# Fitting a nanobody to an acylphosphatase helix

An arginine stands on a helix of the acylphosphatase from Desulfobulbales, its positive charge flanked by small serines and bulky tryptophans. That helix and the neighboring strands formed the site for a 115-residue nanobody. Every structure and every effect on binding described here was predicted by computer, not measured.

Target sequence: MSAQRMRALVHGQVQGVFFREHTRRQAHALDLRGWVRNRPDGTVETVFEGTPQSVSRMSSWLWLGSPMARVLRVETNEEVIGDLLPSGFEIRF

Starting nanobody: QVQLQESGGGLVQPGGSLRLSCAASGSDNLILSMGWYRQPPGKQREWVATITRYGTKFYADSVKGRFAISRDNAKNTVYLQMNDLKPEDTAVYYCNAFGPRGESWGQGTQVTVSS

The two are predicted to dock like this:
Amino acid sequence: MSAQRMRALVHGQVQGVFFREHTRRQAHALDLRGWVRNRPDGTVETVFEGTPQSVSRMSSWLWLGSPMARVLRVETNEEVIGDLLPSGFEIRF
Amino acid sequence: QVQLQESGGGLVQPGGSLRLSCAASGSDNLILSMGWYRQPPGKQREWVATITRYGTKFYADSVKGRFAISRDNAKNTVYLQMNDLKPEDTAVYYCNAFGPRGESWGQGTQVTVSS
């Protein structure tokens, strides 16, 4: 089973609602490595890598987000795997 | 509650094509993605393909380039176009829907690829 890496940008009321922590929990449940951060423009950006099935499930979940989030749009782009990601899944600032 | 109804399975020769359909009823707003799994004879169910609410598509390596998932939002229906079918594709194919309340599954449709 090959690995796939996806970058997503989440728009909406998605900062200040524990979005990053819930994303990390989802990534652990899906055995994904990568990271999530808040961007200065109010969006949440995440990169996640793992099996295509886990990547598809994370991509689907991002449209829901944390309980208090109001997700309006998720932009996704597949990335070529080149640079190593840290083991595990981390919140970046 | 989401209910799923598959159709389109059958017997086909190697190299042939089939198109599976899966109609969802219940609620459009509670479905984050739809997809297909398959269970080959004597094996565990395996993931095949997923399409997200806004159209991003994912495929298992074994079917990439041969299968194409699509959907019709007006009918809340997902399709799996299966081309260049091989004996290894023989399985019961299950429709799956994922949402906030978890997963829903169809009853399955048999696909048999045989000479």
């Amino acid at each position: 089973m090959s690995a796939q890496r996806m970058r997503a940008l989440v728009h909406g009321q998605v900062q200040g609602v524990f979005f990053r922590e819930h994303t990390r929990r989802q990534a652990h449940a899906l055995d994904l490595r990568g990271w999530v951060r808040n961007r200065p423009d109010g969006t949440v950006e995440t990169v996640f890598e793992g099996t295509p099935q886990s990547v598809s499930r994370m991509s689907s979940w991002l449209w829901l987000g944390s309980p208090m989030a109001r997700v309006l749009r998720v932009e996704t782009n597949e990335e070529v795997i080149g640079d190593l990601l840290p083991s595990g899944f981390e919140i970046r600032f | 509650q989401v209910q799923l109804q598959e159709s389109g399975g059958g017997l086909v020769q190697p190299g042939g094509s089939l198109r599976l359909s899966c109609a969802a009823s219940g609620s459009d707003n509670l479905i984050l993605s739809m997809g297909w799994y398959r269970q080959p004879p004597g094996k565990q169910r395996e993931w095949v393909a997923t399409i997200t609410r806004y159209g991003t598509k994912f495929y298992a390596d074994s079917v990439k380039g041969r299968f194409a998932i699509s959907r019709d939002n007006a009918k809340n229906t997902v399709y799996l176009q299966m081309n260049d079918l091989k004996p290894e594709d023989t399985a019961v194919y299950y429709c799956n829907a994922f949402g906030p309340r978890g997963e829903s599954w169809g009853q399955g449709t048999q696909v048999t690829v045989s000479s």

Numbering runs sequentially along each chain, not by an antibody scheme. Mutations were all in the nanobody, and each mutant was compared with the baseline, the best design up to that point.

## The helix face and its aromatic partners

The first mutant, F58P with E103Q, was predicted to bind far worse and had no reliable pose. F58 had covered the target's Q4, M6, V55, S56 and S59, while E103 formed a salt bridge with its R57. Losing either the broad ring or the charge could have been responsible.

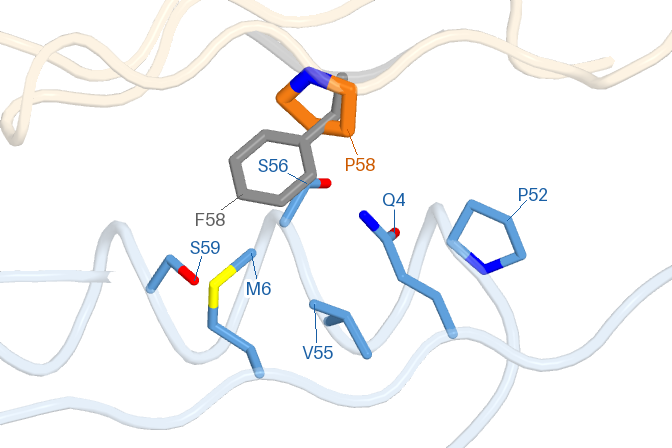
F58P overlaid on the earlier pose near target Q4, M6 and V55, with the old side chain gray, the new one orange and target residues blue. Throughout, dashed lines are the polar contacts of just the one model drawn; a bond that most other predictions lack is treated as absent in the text.

Y54N with F98H also sent computed binding sharply down. Y54 had rested on the target's W63, and F98 on its R57 and S60. Both replacements were smaller and more polar, but without a trustworthy pose their effects could not be separated.

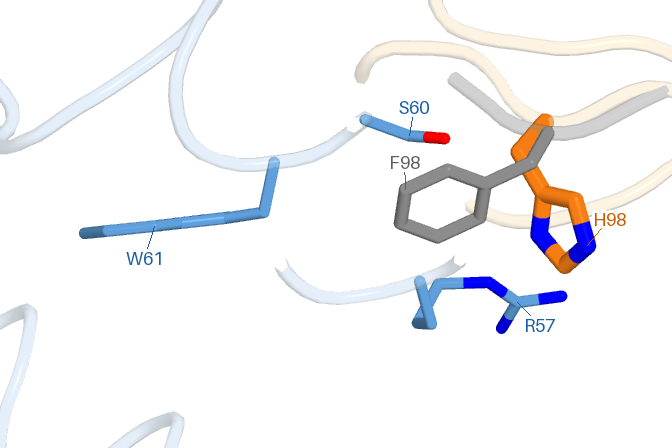
F98H overlaid on the earlier pose beside target R57, S60 and W61.

With T50R, predicted affinity fell steeply. The compact threonine had sat against the target's S56, and the mutant found no convincing placement. A long arginine probably crowded this spot, and may have brought positive charge too near the target's R57.

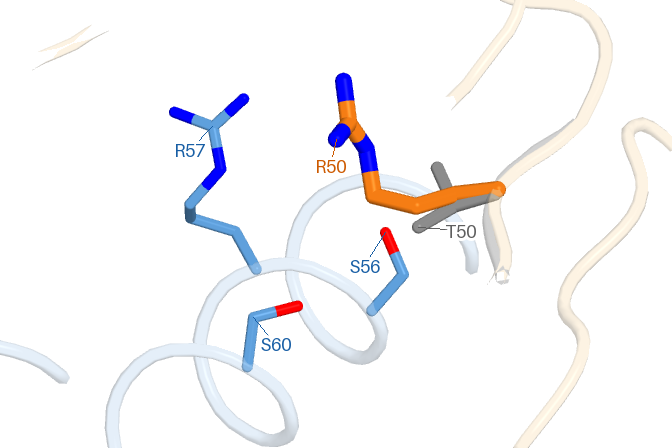
T50R overlaid on the earlier pose near target S56, R57 and S60.

F98L alone was predicted to be strongly deleterious, leaving the pose uncertain. Leucine is hydrophobic too, so greasiness was apparently not enough against the target's R57 and S60. A flat aromatic face can lie along an arginine in a way that a branched chain cannot.

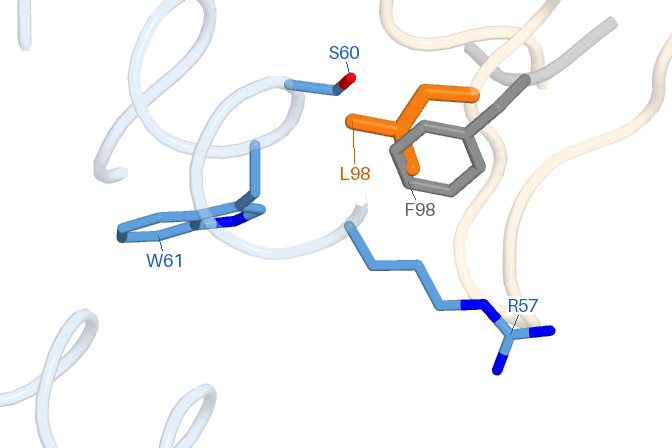
F98L beside target R57, S60 and W61.

Y54W lowered computed binding a great deal. The tyrosine had packed against the target's W63, and with tryptophan no dependable complex emerged. The larger ring may simply not have fitted.

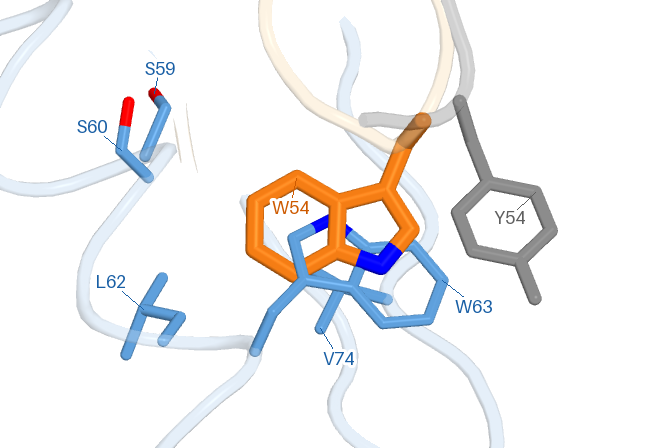
Y54W overlaid on the earlier pose near target S59, S60 and W63.

## CDR1 and the middle of the helix

L32M with F98D was predicted to bind much worse, with no settled pose. L32 had touched the target's S60, W63 and L64. Aspartate at 98 might seem a natural partner for the target's R57, but it removed the ring, a plausible cause even though methionine's share was unknown.

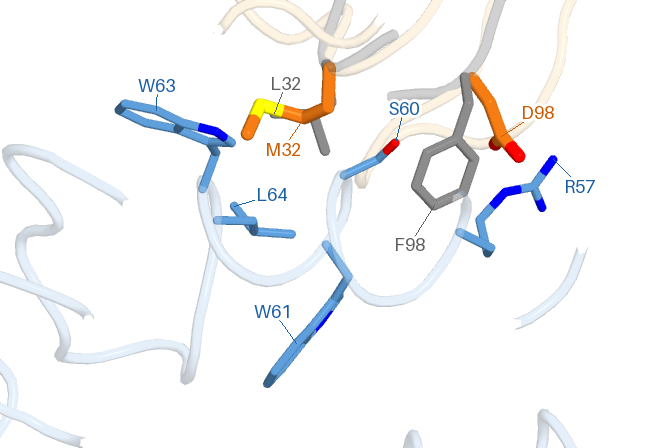
F98D and L32M overlaid on the earlier pose along target R57, S60, W63 and L64.

Predicted affinity dropped heavily for L32I with S33Y, again without a credible pose. S33 had hydrogen-bonded to the target's S60. Tyrosine may have been too bulky so close to the helix, or isoleucine's different branching may have spoiled the packing at 32.

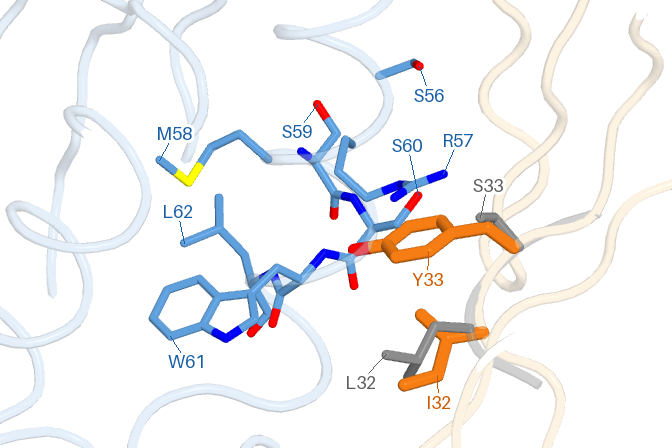
S33Y and L32I overlaid on the earlier pose near target S56, R57 and S60.

S33E with R53I raised computed binding and became the baseline. Where serine had bonded only to the target's S60, glutamate also hydrogen-bonded to S56 and the backbone of R57, packed against R57 and S60, and formed a salt bridge with R57. Nearby, the nanobody's T50 and N96 gained hydrogen bonds to target S56 and R57 respectively, while its T56 lost one to target T76.

Neither residue at nanobody position 53 made steady contact. Glutamate was thus the likelier contributor, although removing a positive charge could also have helped.

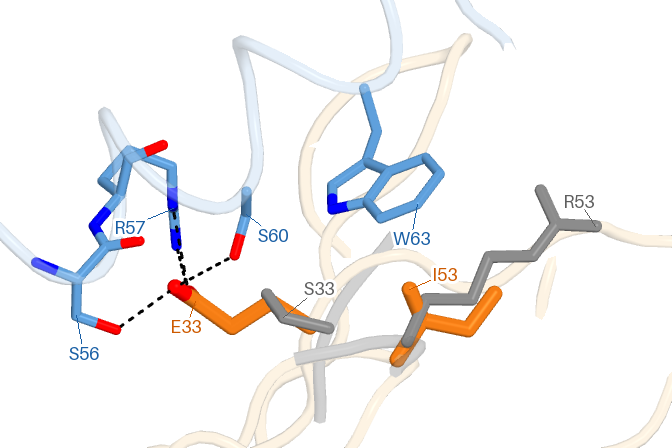
S33E and R53I with target S56, R57, S60 and W63.

## CDR3 and the end of the helix

L32S with F98Q was predicted to be highly deleterious and gave no reliable complex. In the new baseline, L32 lay on the target's W63 and L64, and F98 spanned its R57, S60, W61 and L64. Two polar replacements presumably left this largely hydrophobic patch poorly covered.

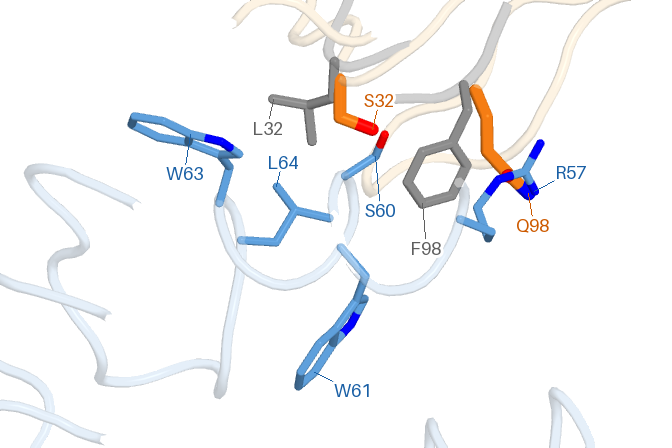
F98Q and L32S overlaid on the earlier pose near target R57, W61, W63 and L64.

Computed binding went far down with I53L and F98K, and the pose was again unresolved. I53 had no lasting contact to lose, so suspicion fell on lysine, which replaced the ring with a positive charge beside the target's R57.

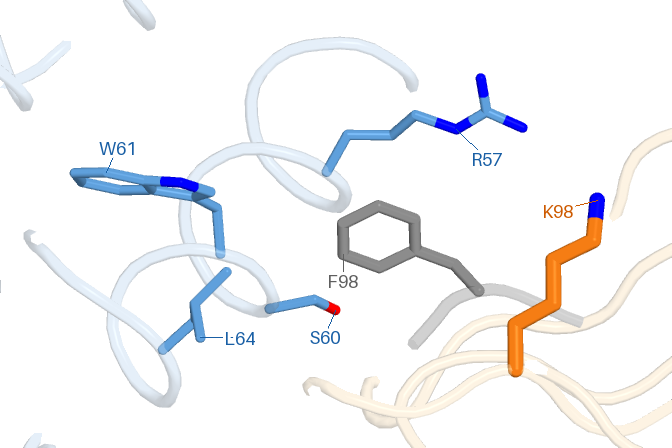
F98K with target R57, S60, W61 and L64.

## The strand edge and the rim of the site

T56L was predicted to be beneficial and was carried forward. The nanobody's threonine no longer had a steady partner, and leucine only grazed the target's T76. A longer nonpolar side chain may suit this edge, but so light a contact did not fully explain the gain.

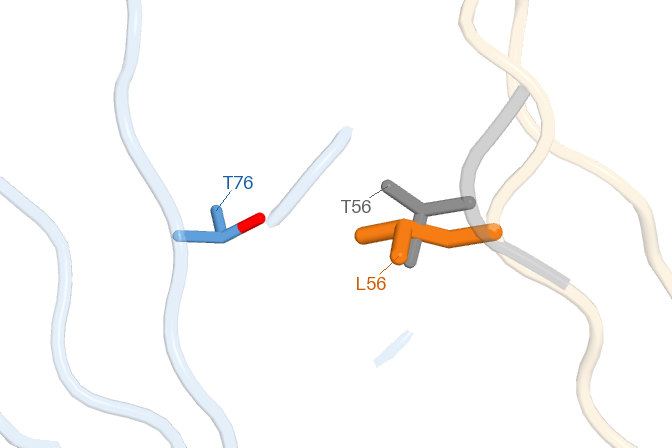
T56L beside target T76.

For N96D with P100I, predicted affinity fell. Aspartate turned a hydrogen bond with the target's R57 into a salt bridge, but isoleucine only brushed the target's L64, where proline had packed, and F98 lost touch with target W61. Proline's rigidity may have supported the loop, or another acid may have been excessive with E33 and E103 already engaging that arginine.

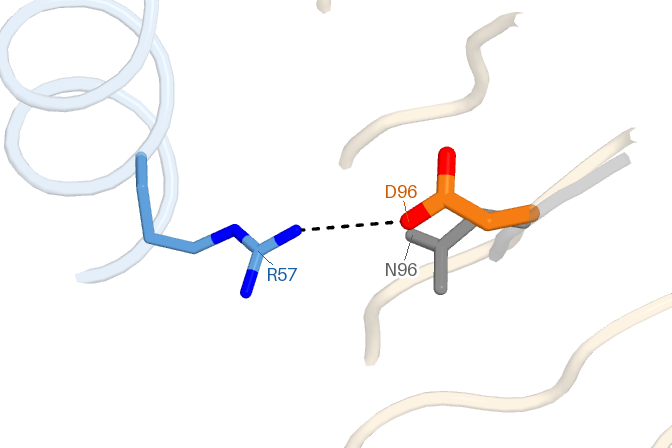
N96D beside target R57.

T52N with L56S was predicted to bind far worse. Position 52 went from skimming the target's S56 and S60 to skimming only S60, and serine lost the light touch on target T76. Although I53 gained packing on target W63, E33 lost its packing and backbone hydrogen bond with R57, and F58 left V55. The cost may have come from this wider disturbance.

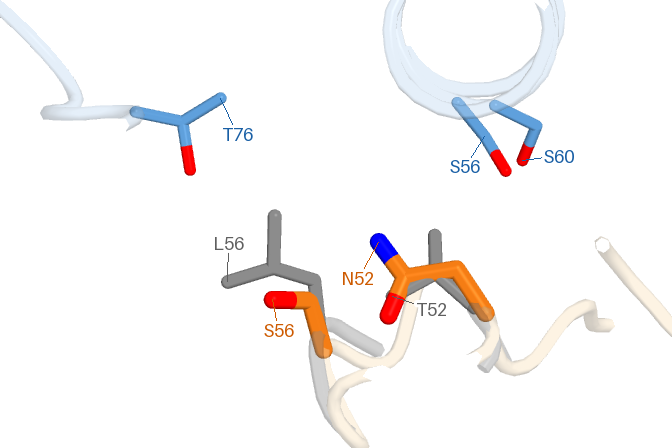
T52N and L56S with target S56, S60 and T76.

## The loops around target S60 and W63

Y54G with G99L made computed binding go up, and this mutant became the baseline. Glycine gave up most of the contact with the target's W63, and L99 had no steady contact where G99 had grazed L64. The gains were elsewhere: L32 and T52 packed on the target's S60, and L32's backbone hydrogen-bonded to it. They came with the loss of the N96 bond to target R57, the D61 bond to the backbone of target S2, and F98's packing on L64.

Removing the ring may have let the loops settle closer, which would fit the poor showing of Y54W, though neither mutation was tested alone.

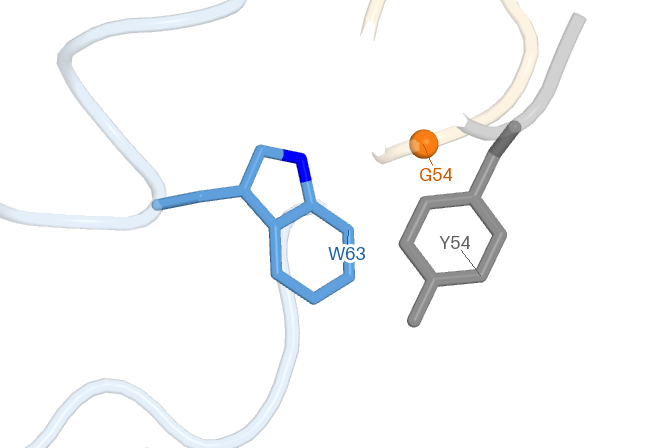
Y54G beside target W63.

## The contacts surrounding target R57

Predicted affinity declined with F58I and F98Y. Isoleucine kept the target's V55 and S56 and reached P52, but lost Q4 and M6 on the strand. Tyrosine kept R57 and S60 but lost W61. The nanobody's Y37 gained a hydrogen bond to R57, while E33 and L32 lost their backbone-mediated bonds. Either substitution could have unsettled the fit.

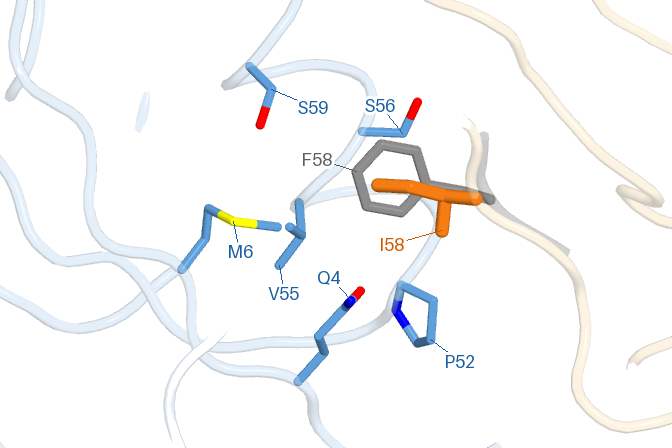
F58I with target Q4, M6, P52, V55 and S56.

E33D with Y59F was predicted to be deleterious. Aspartate retained the salt bridge to the target's R57 and the contacts with S60, but lost the hydrogen bonds to S56 and the R57 backbone, along with the packing on R57. T50 also lost its hydrogen bond to target S56. Since nanobody position 59 just brushed target P52 either way, the shorter acid's reach seemed the likelier problem.

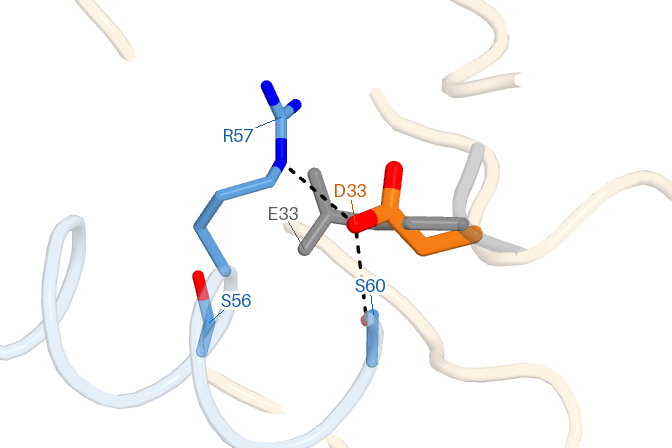
E33D with target S56, R57 and S60.

L56H with P100V pushed computed binding a long way down. Leucine had by now packed on the target's T76; histidine hydrogen-bonded to it and packed on M6, while valine kept the contact with L64. Yet L32 lost its backbone bond to target S60, E33 its bond to the R57 backbone, and F98 its packing on W61. New contacts at the edge apparently could not offset losses in the center.

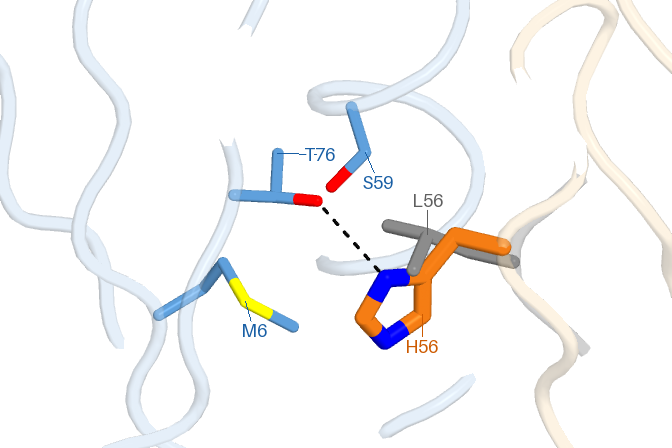
L56H with target M6, S59 and T76.

## What this target wants

The best design carried S33E, R53I, Y54G, T56L and G99L. It was predicted to bind far better than the starting nanobody, with a confidently modelled interface.

Final nanobody: QVQLQESGGGLVQPGGSLRLSCAASGSDNLILEMGWYRQPPGKQREWVATITIGGLKFYADSVKGRFAISRDNAKNTVYLQMNDLKPEDTAVYYCNAFLPRGESWGQGTQVTVSS

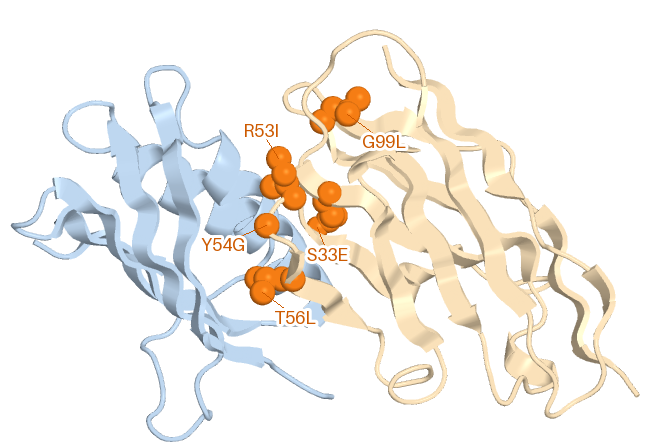
The final complex, with the target pale blue, the nanobody pale orange and side chains that differ from the start as orange spheres.

The predictions favored surrounding the target's R57 with phenylalanine at 98 and glutamates at 33 and 103, with E33 long enough to reach target S56 and S60 as well. They favored keeping F58 as a broad ring across helix and strand, and a compact T50 against target S56. Nonpolar L32, I53 and P100 covered the target's W63 and L64, while L56 met its T76. From the framework, W47, Y37 and D61 engaged target P52, Q53 and S2.

The predictions argued against arginine at 50, tryptophan at 54 and leucine at 98. Every other mutant that replaced F98, F58, L32 or P100 also fared worse, though always with a second mutation present. An added salt bridge or hydrogen bond was no guarantee of better computed binding when the fit along the helix loosened.